The target is a MORN repeat protein from Flavobacterium branchiophilum.

Target sequence: MVQKQKEGLWVEYDTLDVVYKTIGKYQQNNQIGTWKYYRNNKLIRKEKYYKDTCKTKFYHPNGKLQKKGYTTFEVKDHLNHWYYFGKWQYYDKNRHYLHSKYYYKGKPSDSAFTDYQENEMRFSTH

Starting minibinder sequence: MIRHRITDDDGATIEVRSDSPNAEIVEVTIREEAGSASVRIPRDRGRRLKRLALFIPPSALLRALR

In silico complex, binder last:
């Protein structure tokens, strides 16, 4: 049985209510570089990969930044898990900053919990 | 057993579960604070739902399925 690995630039389409498009590069089945996600020809998400972690941005329907932060793809015990982590910044449709939210392994923090450094310290300490 | 999970910024999840890499039927579970829903569907359709969850948060998908 021969397995084919994804390599190079890939463009993938799906149709549900509208057309969805994904553009990005693979290296040995791994996503690398910049990945772009379109809904009805409008960019709605962009990811920059650093191995399994991404700088991730989402966009309002009008094309302006909606939110940005980090996501990661974690593989453990036969579970492939994509989630938000760290500090996420949210913007209104006029590009005015609204607020931040914090995530630990995909779990949103209470509005009173603002310790972004706690997540960074866990990645850099024990 | 192989599980693929996406968690959105509201904490809702979509999980695609298969008993083996070659399973013809997969179980898709969407879970949020208010409740959950599961379906058993062909693998190709499960793959499509997982990819659509990259565009549509699980909580919105659950509302659309109702």

Every structure and binding outcome here is a computed prediction, and nothing has been measured.

The first mutant changes D to E at binder position 9 and is predicted to bind better than the starting design. Both acids, in this loop, form a salt bridge with target K67, touch Y84, and hydrogen bond to Y90 and, through the backbone, Y103. The longer side chain loses packing against Y103 but may reach K67 more comfortably. This mutant becomes the template, the best design so far.

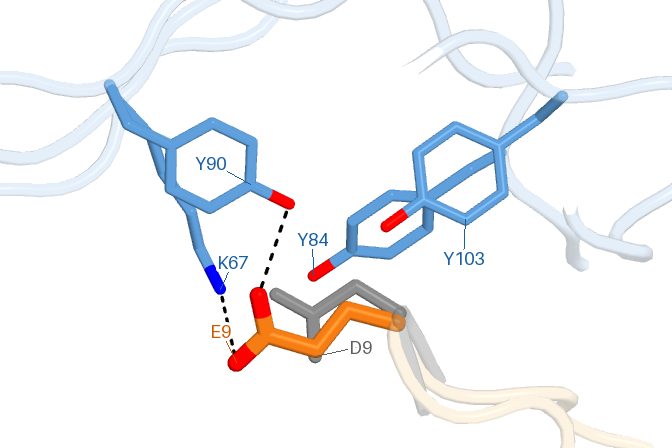
D to E at position 9 beside target K67, Y84, Y90 and Y103, with the old side chain gray, the new one orange and target residues blue. In every panel, a dashed line is a polar contact in that particular model; the text goes by what most predictions agree on, which may be fewer bonds.

With E to L at position 9 and R to L at position 48, predicted affinity falls sharply. L9 rests against target K67, Y84 and Y103 without the salt bridge or hydrogen bonds. In the first helix, L48 trades a hydrogen bond to the target T15 backbone for contact with D14. Placing nonpolar groups beside charges probably costs binding, though neither substitution is isolated.

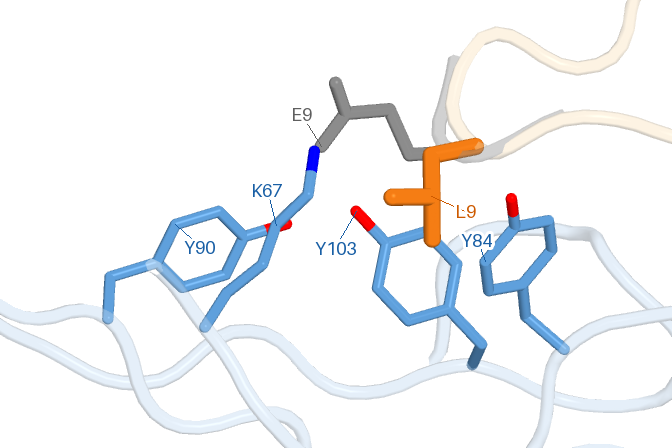
E to L at position 9, with target K67, Y84, Y90 and Y103.

A mutant with D to P at position 10 and F to R at position 55 is expected to bind far less tightly than the template. Loop position 10 has little target contact either way. F55, in the first helix, lies against target Y20, Y37 and I44, whereas R55 makes only glancing contacts, suggesting that a charge suits this hydrophobic patch poorly. Proline may also distort the loop, where binder E9 gains a salt bridge to target K101 but loses its backbone bond to Y103.

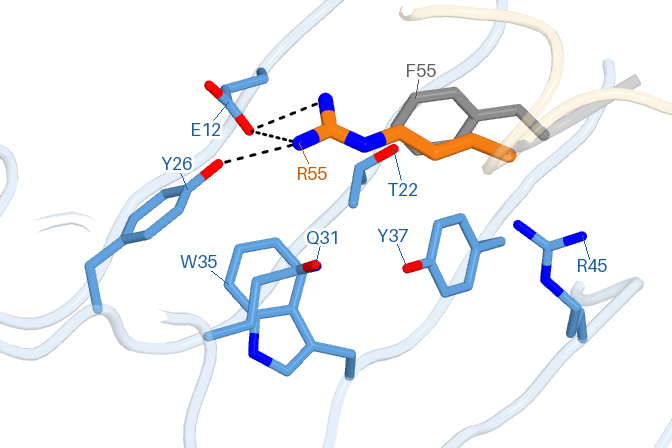
F to R at position 55, with the old binder laid onto the new pose, near target T22, Y37 and R45.

If D to E at position 8 and L to E at position 54 are introduced, the template remains the better predicted binder by a wide margin. Position 8, in the first strand, loses its faint target contact. The pose shifts, and helix residue 54 leaves target R45 for F58 and Y84, while binder R51 loses its salt bridge to target D14. Either substitution could drive the rearrangement.

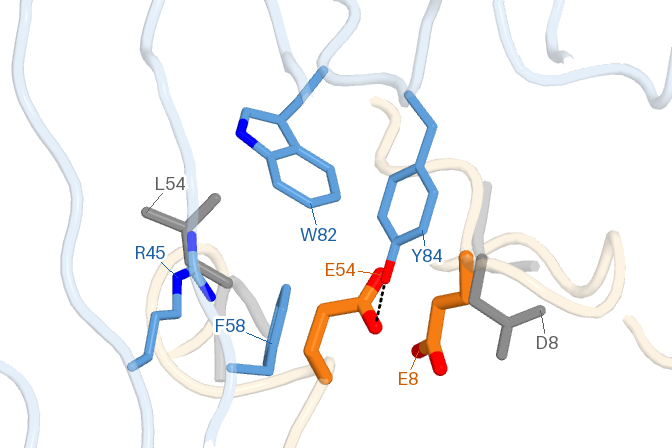
L to E at position 54 and D to E at position 8, with the old binder laid onto the new pose, near target R45, F58, W82 and Y84.

Against the template, G to P at position 11 gives much worse predicted binding. G11, in the second strand, only grazes target G106, and the mutant cannot be placed reliably on the target. Proline may disallow the backbone shape that positions nearby binder E9.

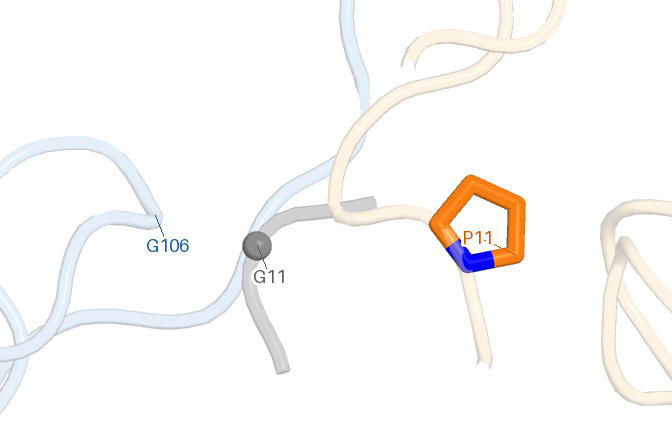
G to P at position 11, with the mutant laid onto the earlier design's pose, near target G106.

With F to H at position 55 and I to V at position 56, predicted affinity is roughly maintained. H55 covers target Y20, Y37 and I44 as phenylalanine does, and V56, in the following loop, touches Y20. A more polar ring thus seems tolerable here, but the template stays unchanged.

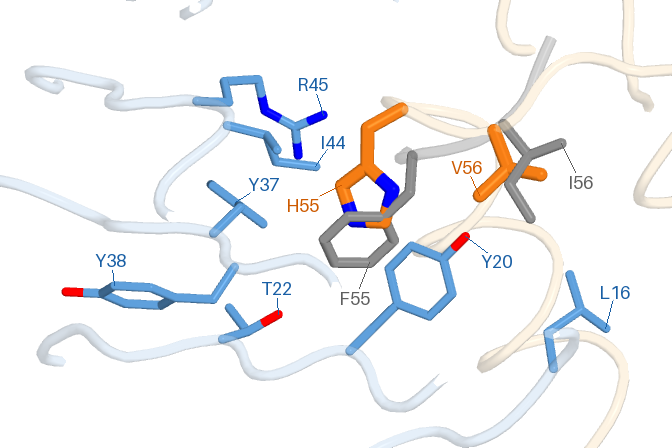
F to H at position 55 and I to V at position 56, near target L16, Y20, Y37 and I44.

The mutant with H to N at position 4 and F to M at position 55 is expected to bind more tightly than the template. N4, in the first strand, keeps the hydrogen bond to target N80 with less packing. M55 retains target Y20, Y37 and I44, and binder L54 gains contact with Y37. Flexible methionine may fit the patch better, although the credit cannot be divided. Both substitutions enter the template.

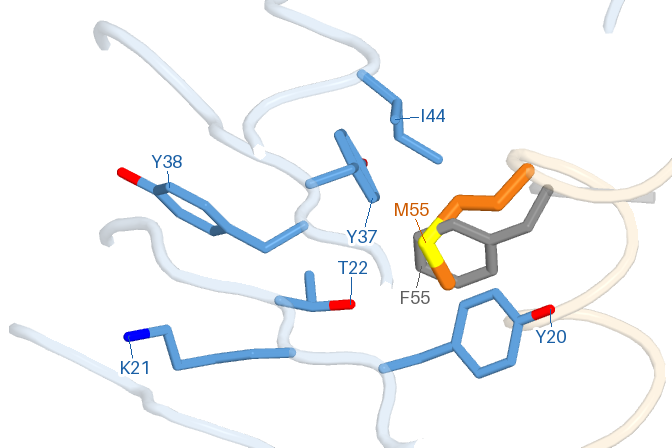
F to M at position 55, with target Y20, Y37 and I44.

Combining D to E at position 8 with D to V at position 10 leaves the template far ahead in predicted binding. The original aspartates only brush the target, D8 at Y84 and G106 and D10 at K101, yet the mutant has no dependable binding pose. They may help shape the loop around binder E9.

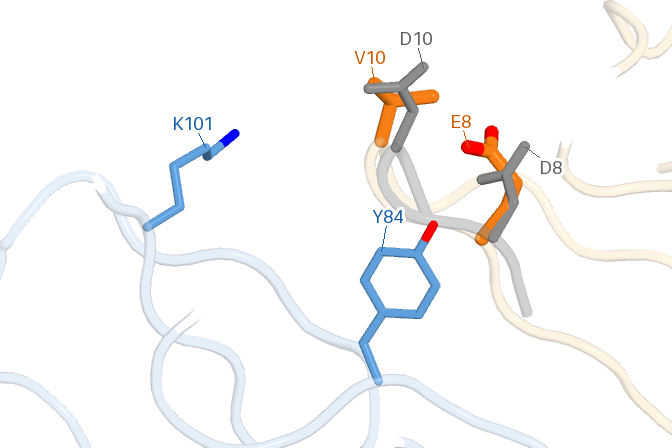
D to E at position 8 and D to V at position 10, near target Y84 and K101.

Relative to the template, I to L at position 6 with L to K at position 54 is predicted to be about equivalent. Either side chain at strand position 6 rests on target W82. K54 keeps leucine's contacts with target Y37, R45 and W82, and adds a salt bridge to E47 and hydrogen bonds to Q31 and Y49. Its charge also approaches target R45, which may cancel the benefit. Neither substitution is kept.

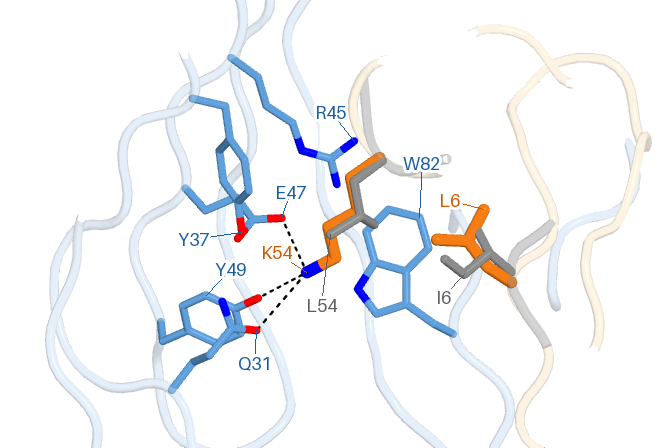
L to K at position 54 and I to L at position 6, near target R45, E47, Y49 and W82.

With only L to K at position 54, predicted affinity again holds about level. Lysine reaches target Q31, E47 and Y49 and keeps the backbone hydrogen bond to R45, but loses Y37. Repulsion from R45 and the cost of shedding water may offset the new bonds.

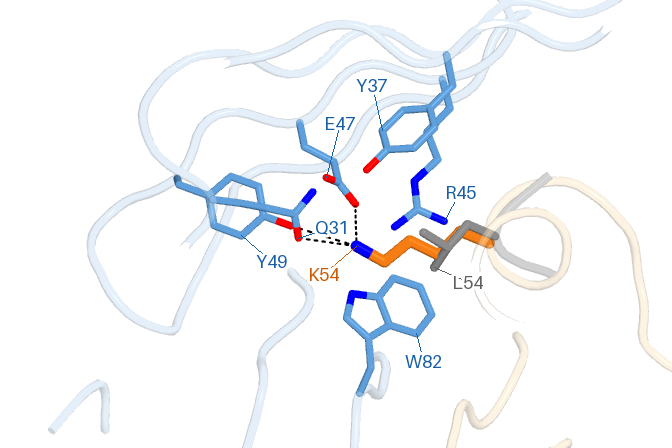
L to K at position 54, with target Q31, R45, E47 and Y49.

A mutant carrying R to K at position 5 and I to F at position 56 is expected to bind less tightly than the template. K5 preserves the strand's backbone bonds to target N80 and W82 and its contact with L79 and H81. F56 adds target L16 to Y20, but binder R51, L52 and L54 lose contacts with target E12, Y20 and Y37, respectively. The larger ring may nudge the helix, though its effect is not isolated.

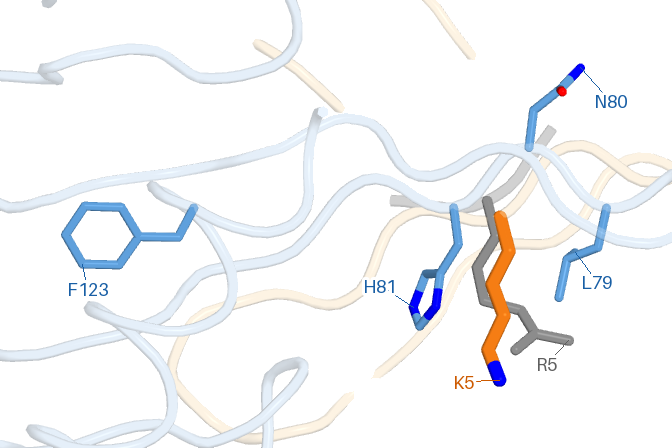
R to K at position 5, with target L79, N80 and H81.

If G to Y at position 35 and R to Y at position 51 are made, the template stays the better predicted binder. Position 35, in the fourth strand, makes no lasting target contact. In the first helix, Y51 hydrogen bonds to target T22 but gives up arginine's salt bridges to E12 and D14. The lost charge pairing is a plausible cause, though replacing glycine could also strain the fold.

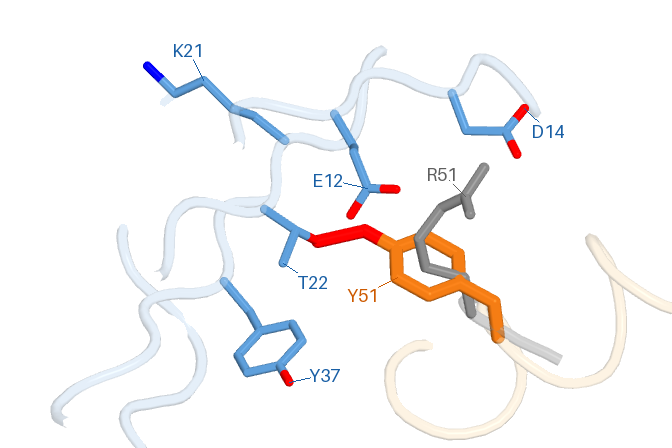
R to Y at position 51, with target E12, D14 and T22.

Compared with the template, R to E at binder position 45 gives similar predicted binding and is not retained. Neither side chain at this helix position engages the target, which may explain why reversing the charge matters little.

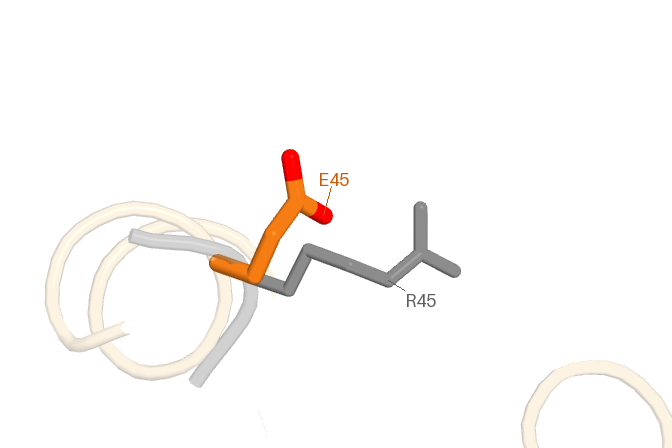
R to E at binder position 45, with no target residue close enough to draw.

With T to Y at position 7, predicted affinity drops steeply. T7, in the first strand, hydrogen bonds to target H81, pairs with the W82 backbone and sits against G106. The mutant yields no reliable pose, suggesting that tyrosine is too large for this space.

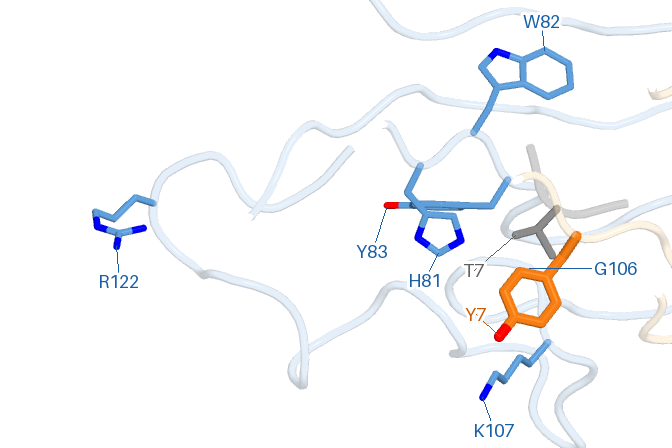
T to Y at position 7, with target H81, W82, Y83 and G106.

The mutant with P to I at position 58 and R to Q at position 66 is expected to bind more tightly than the template. Neither position, in the second helix and at the chain's end respectively, makes persistent target contact before or after, so the contacts do not explain the gain. Both substitutions are carried forward.

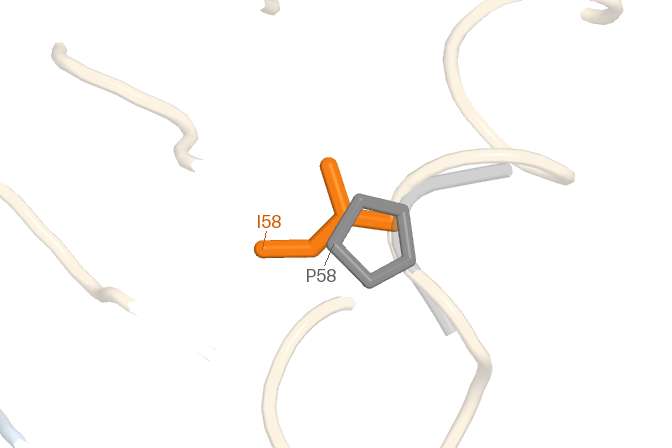
P to I at position 58, with no target residue close enough to draw.

If R to E at position 45 and L to K at position 54 are added, the new template is roughly matched in predicted binding and stays in place. Binder E45 remains clear of the target. K54 again bonds to target Q31, E47 and Y49 while lying near the like charge of target R45.

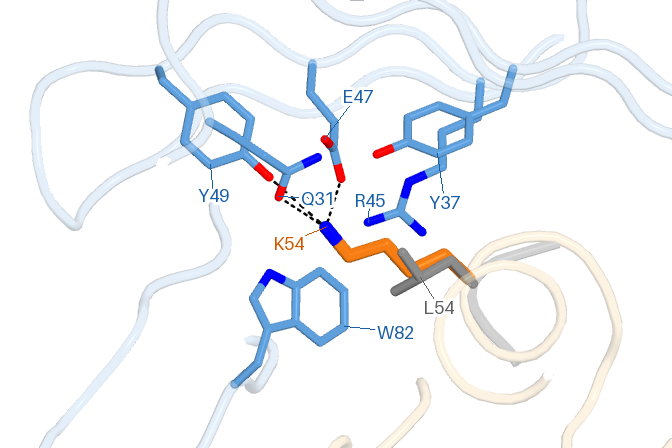
L to K at position 54, with target Q31, Y37, R45 and E47.

Against this template, L to K at position 54 alone is also predicted to be about equivalent. Lysine gains target E47, Y49 and W82 but loses Y37 and approaches the charge of R45, apparently an even trade.

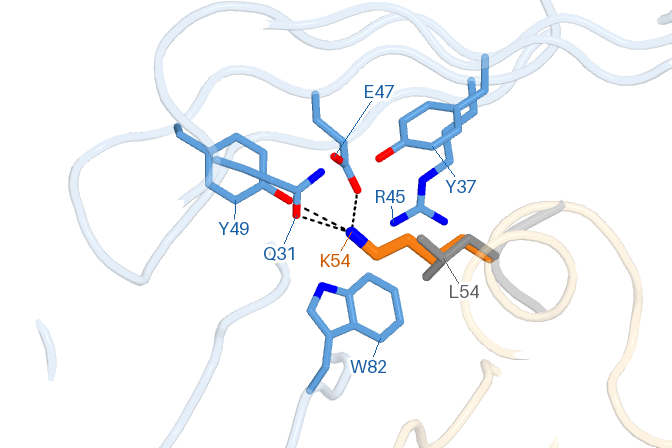
L to K at position 54, with target R45, E47, Y49 and W82.

With I to L at position 6 and L to K at position 54 on this template, predicted affinity is essentially maintained. L6 keeps target W82, and K54 adds bonds to Q31, E47 and Y49, still beside R45. Neither is adopted.

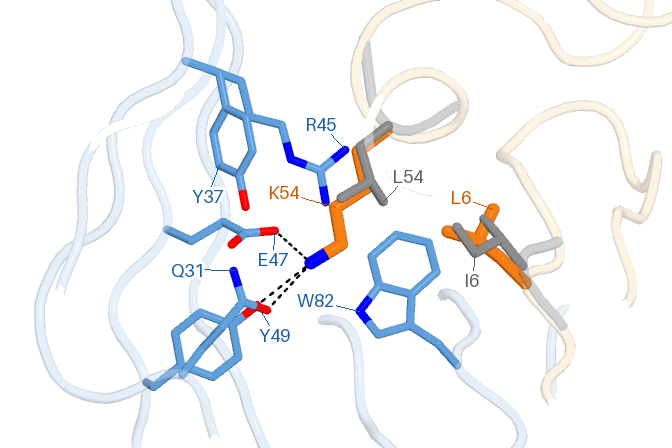
L to K at position 54 and I to L at position 6, near target Y37, R45, E47 and W82.

The best design overall carries N4, E9, M55, I58 and Q66. It is predicted to bind far better than the starting design, with a confidently modelled interface.

Final sequence: MIRNRITDEDGATIEVRSDSPNAEIVEVTIREEAGSASVRIPRDRGRRLKRLALMIPISALLRALQ

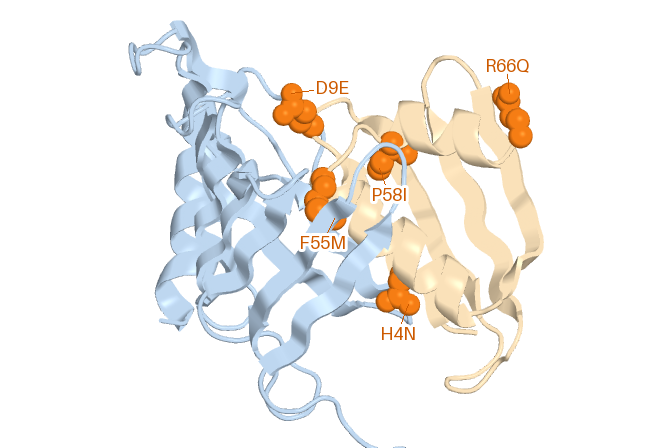
The final complex, with the target pale blue, the binder pale orange and side chains that differ from the start as orange spheres.

For this target, the predictions favor a binder strand, positions 3 to 7, whose backbone pairs with target H78, N80 and W82. It suits a hydrogen-bonding side chain at 4, an aliphatic one at 6 and a small polar one at 7. Position 9 favors an acid, preferably glutamate, facing target K67. On the helix side, the predictions favor arginine at 51 beside target E12 and D14, and moderately sized hydrophobic residues at 52, 55 and 56 over the surface formed by Y20, Y37 and I44. Position 54 accepts leucine or lysine, both of which keep the backbone bond to target R45.

The predictions argue against tyrosine at 7 and proline at 11. With less certainty, because these were tested only in pairs, they also disfavor replacing the aspartates at 8 and 10, removing the charge at 9 or 51, and placing glutamate at 54, arginine at 55 or phenylalanine at 56.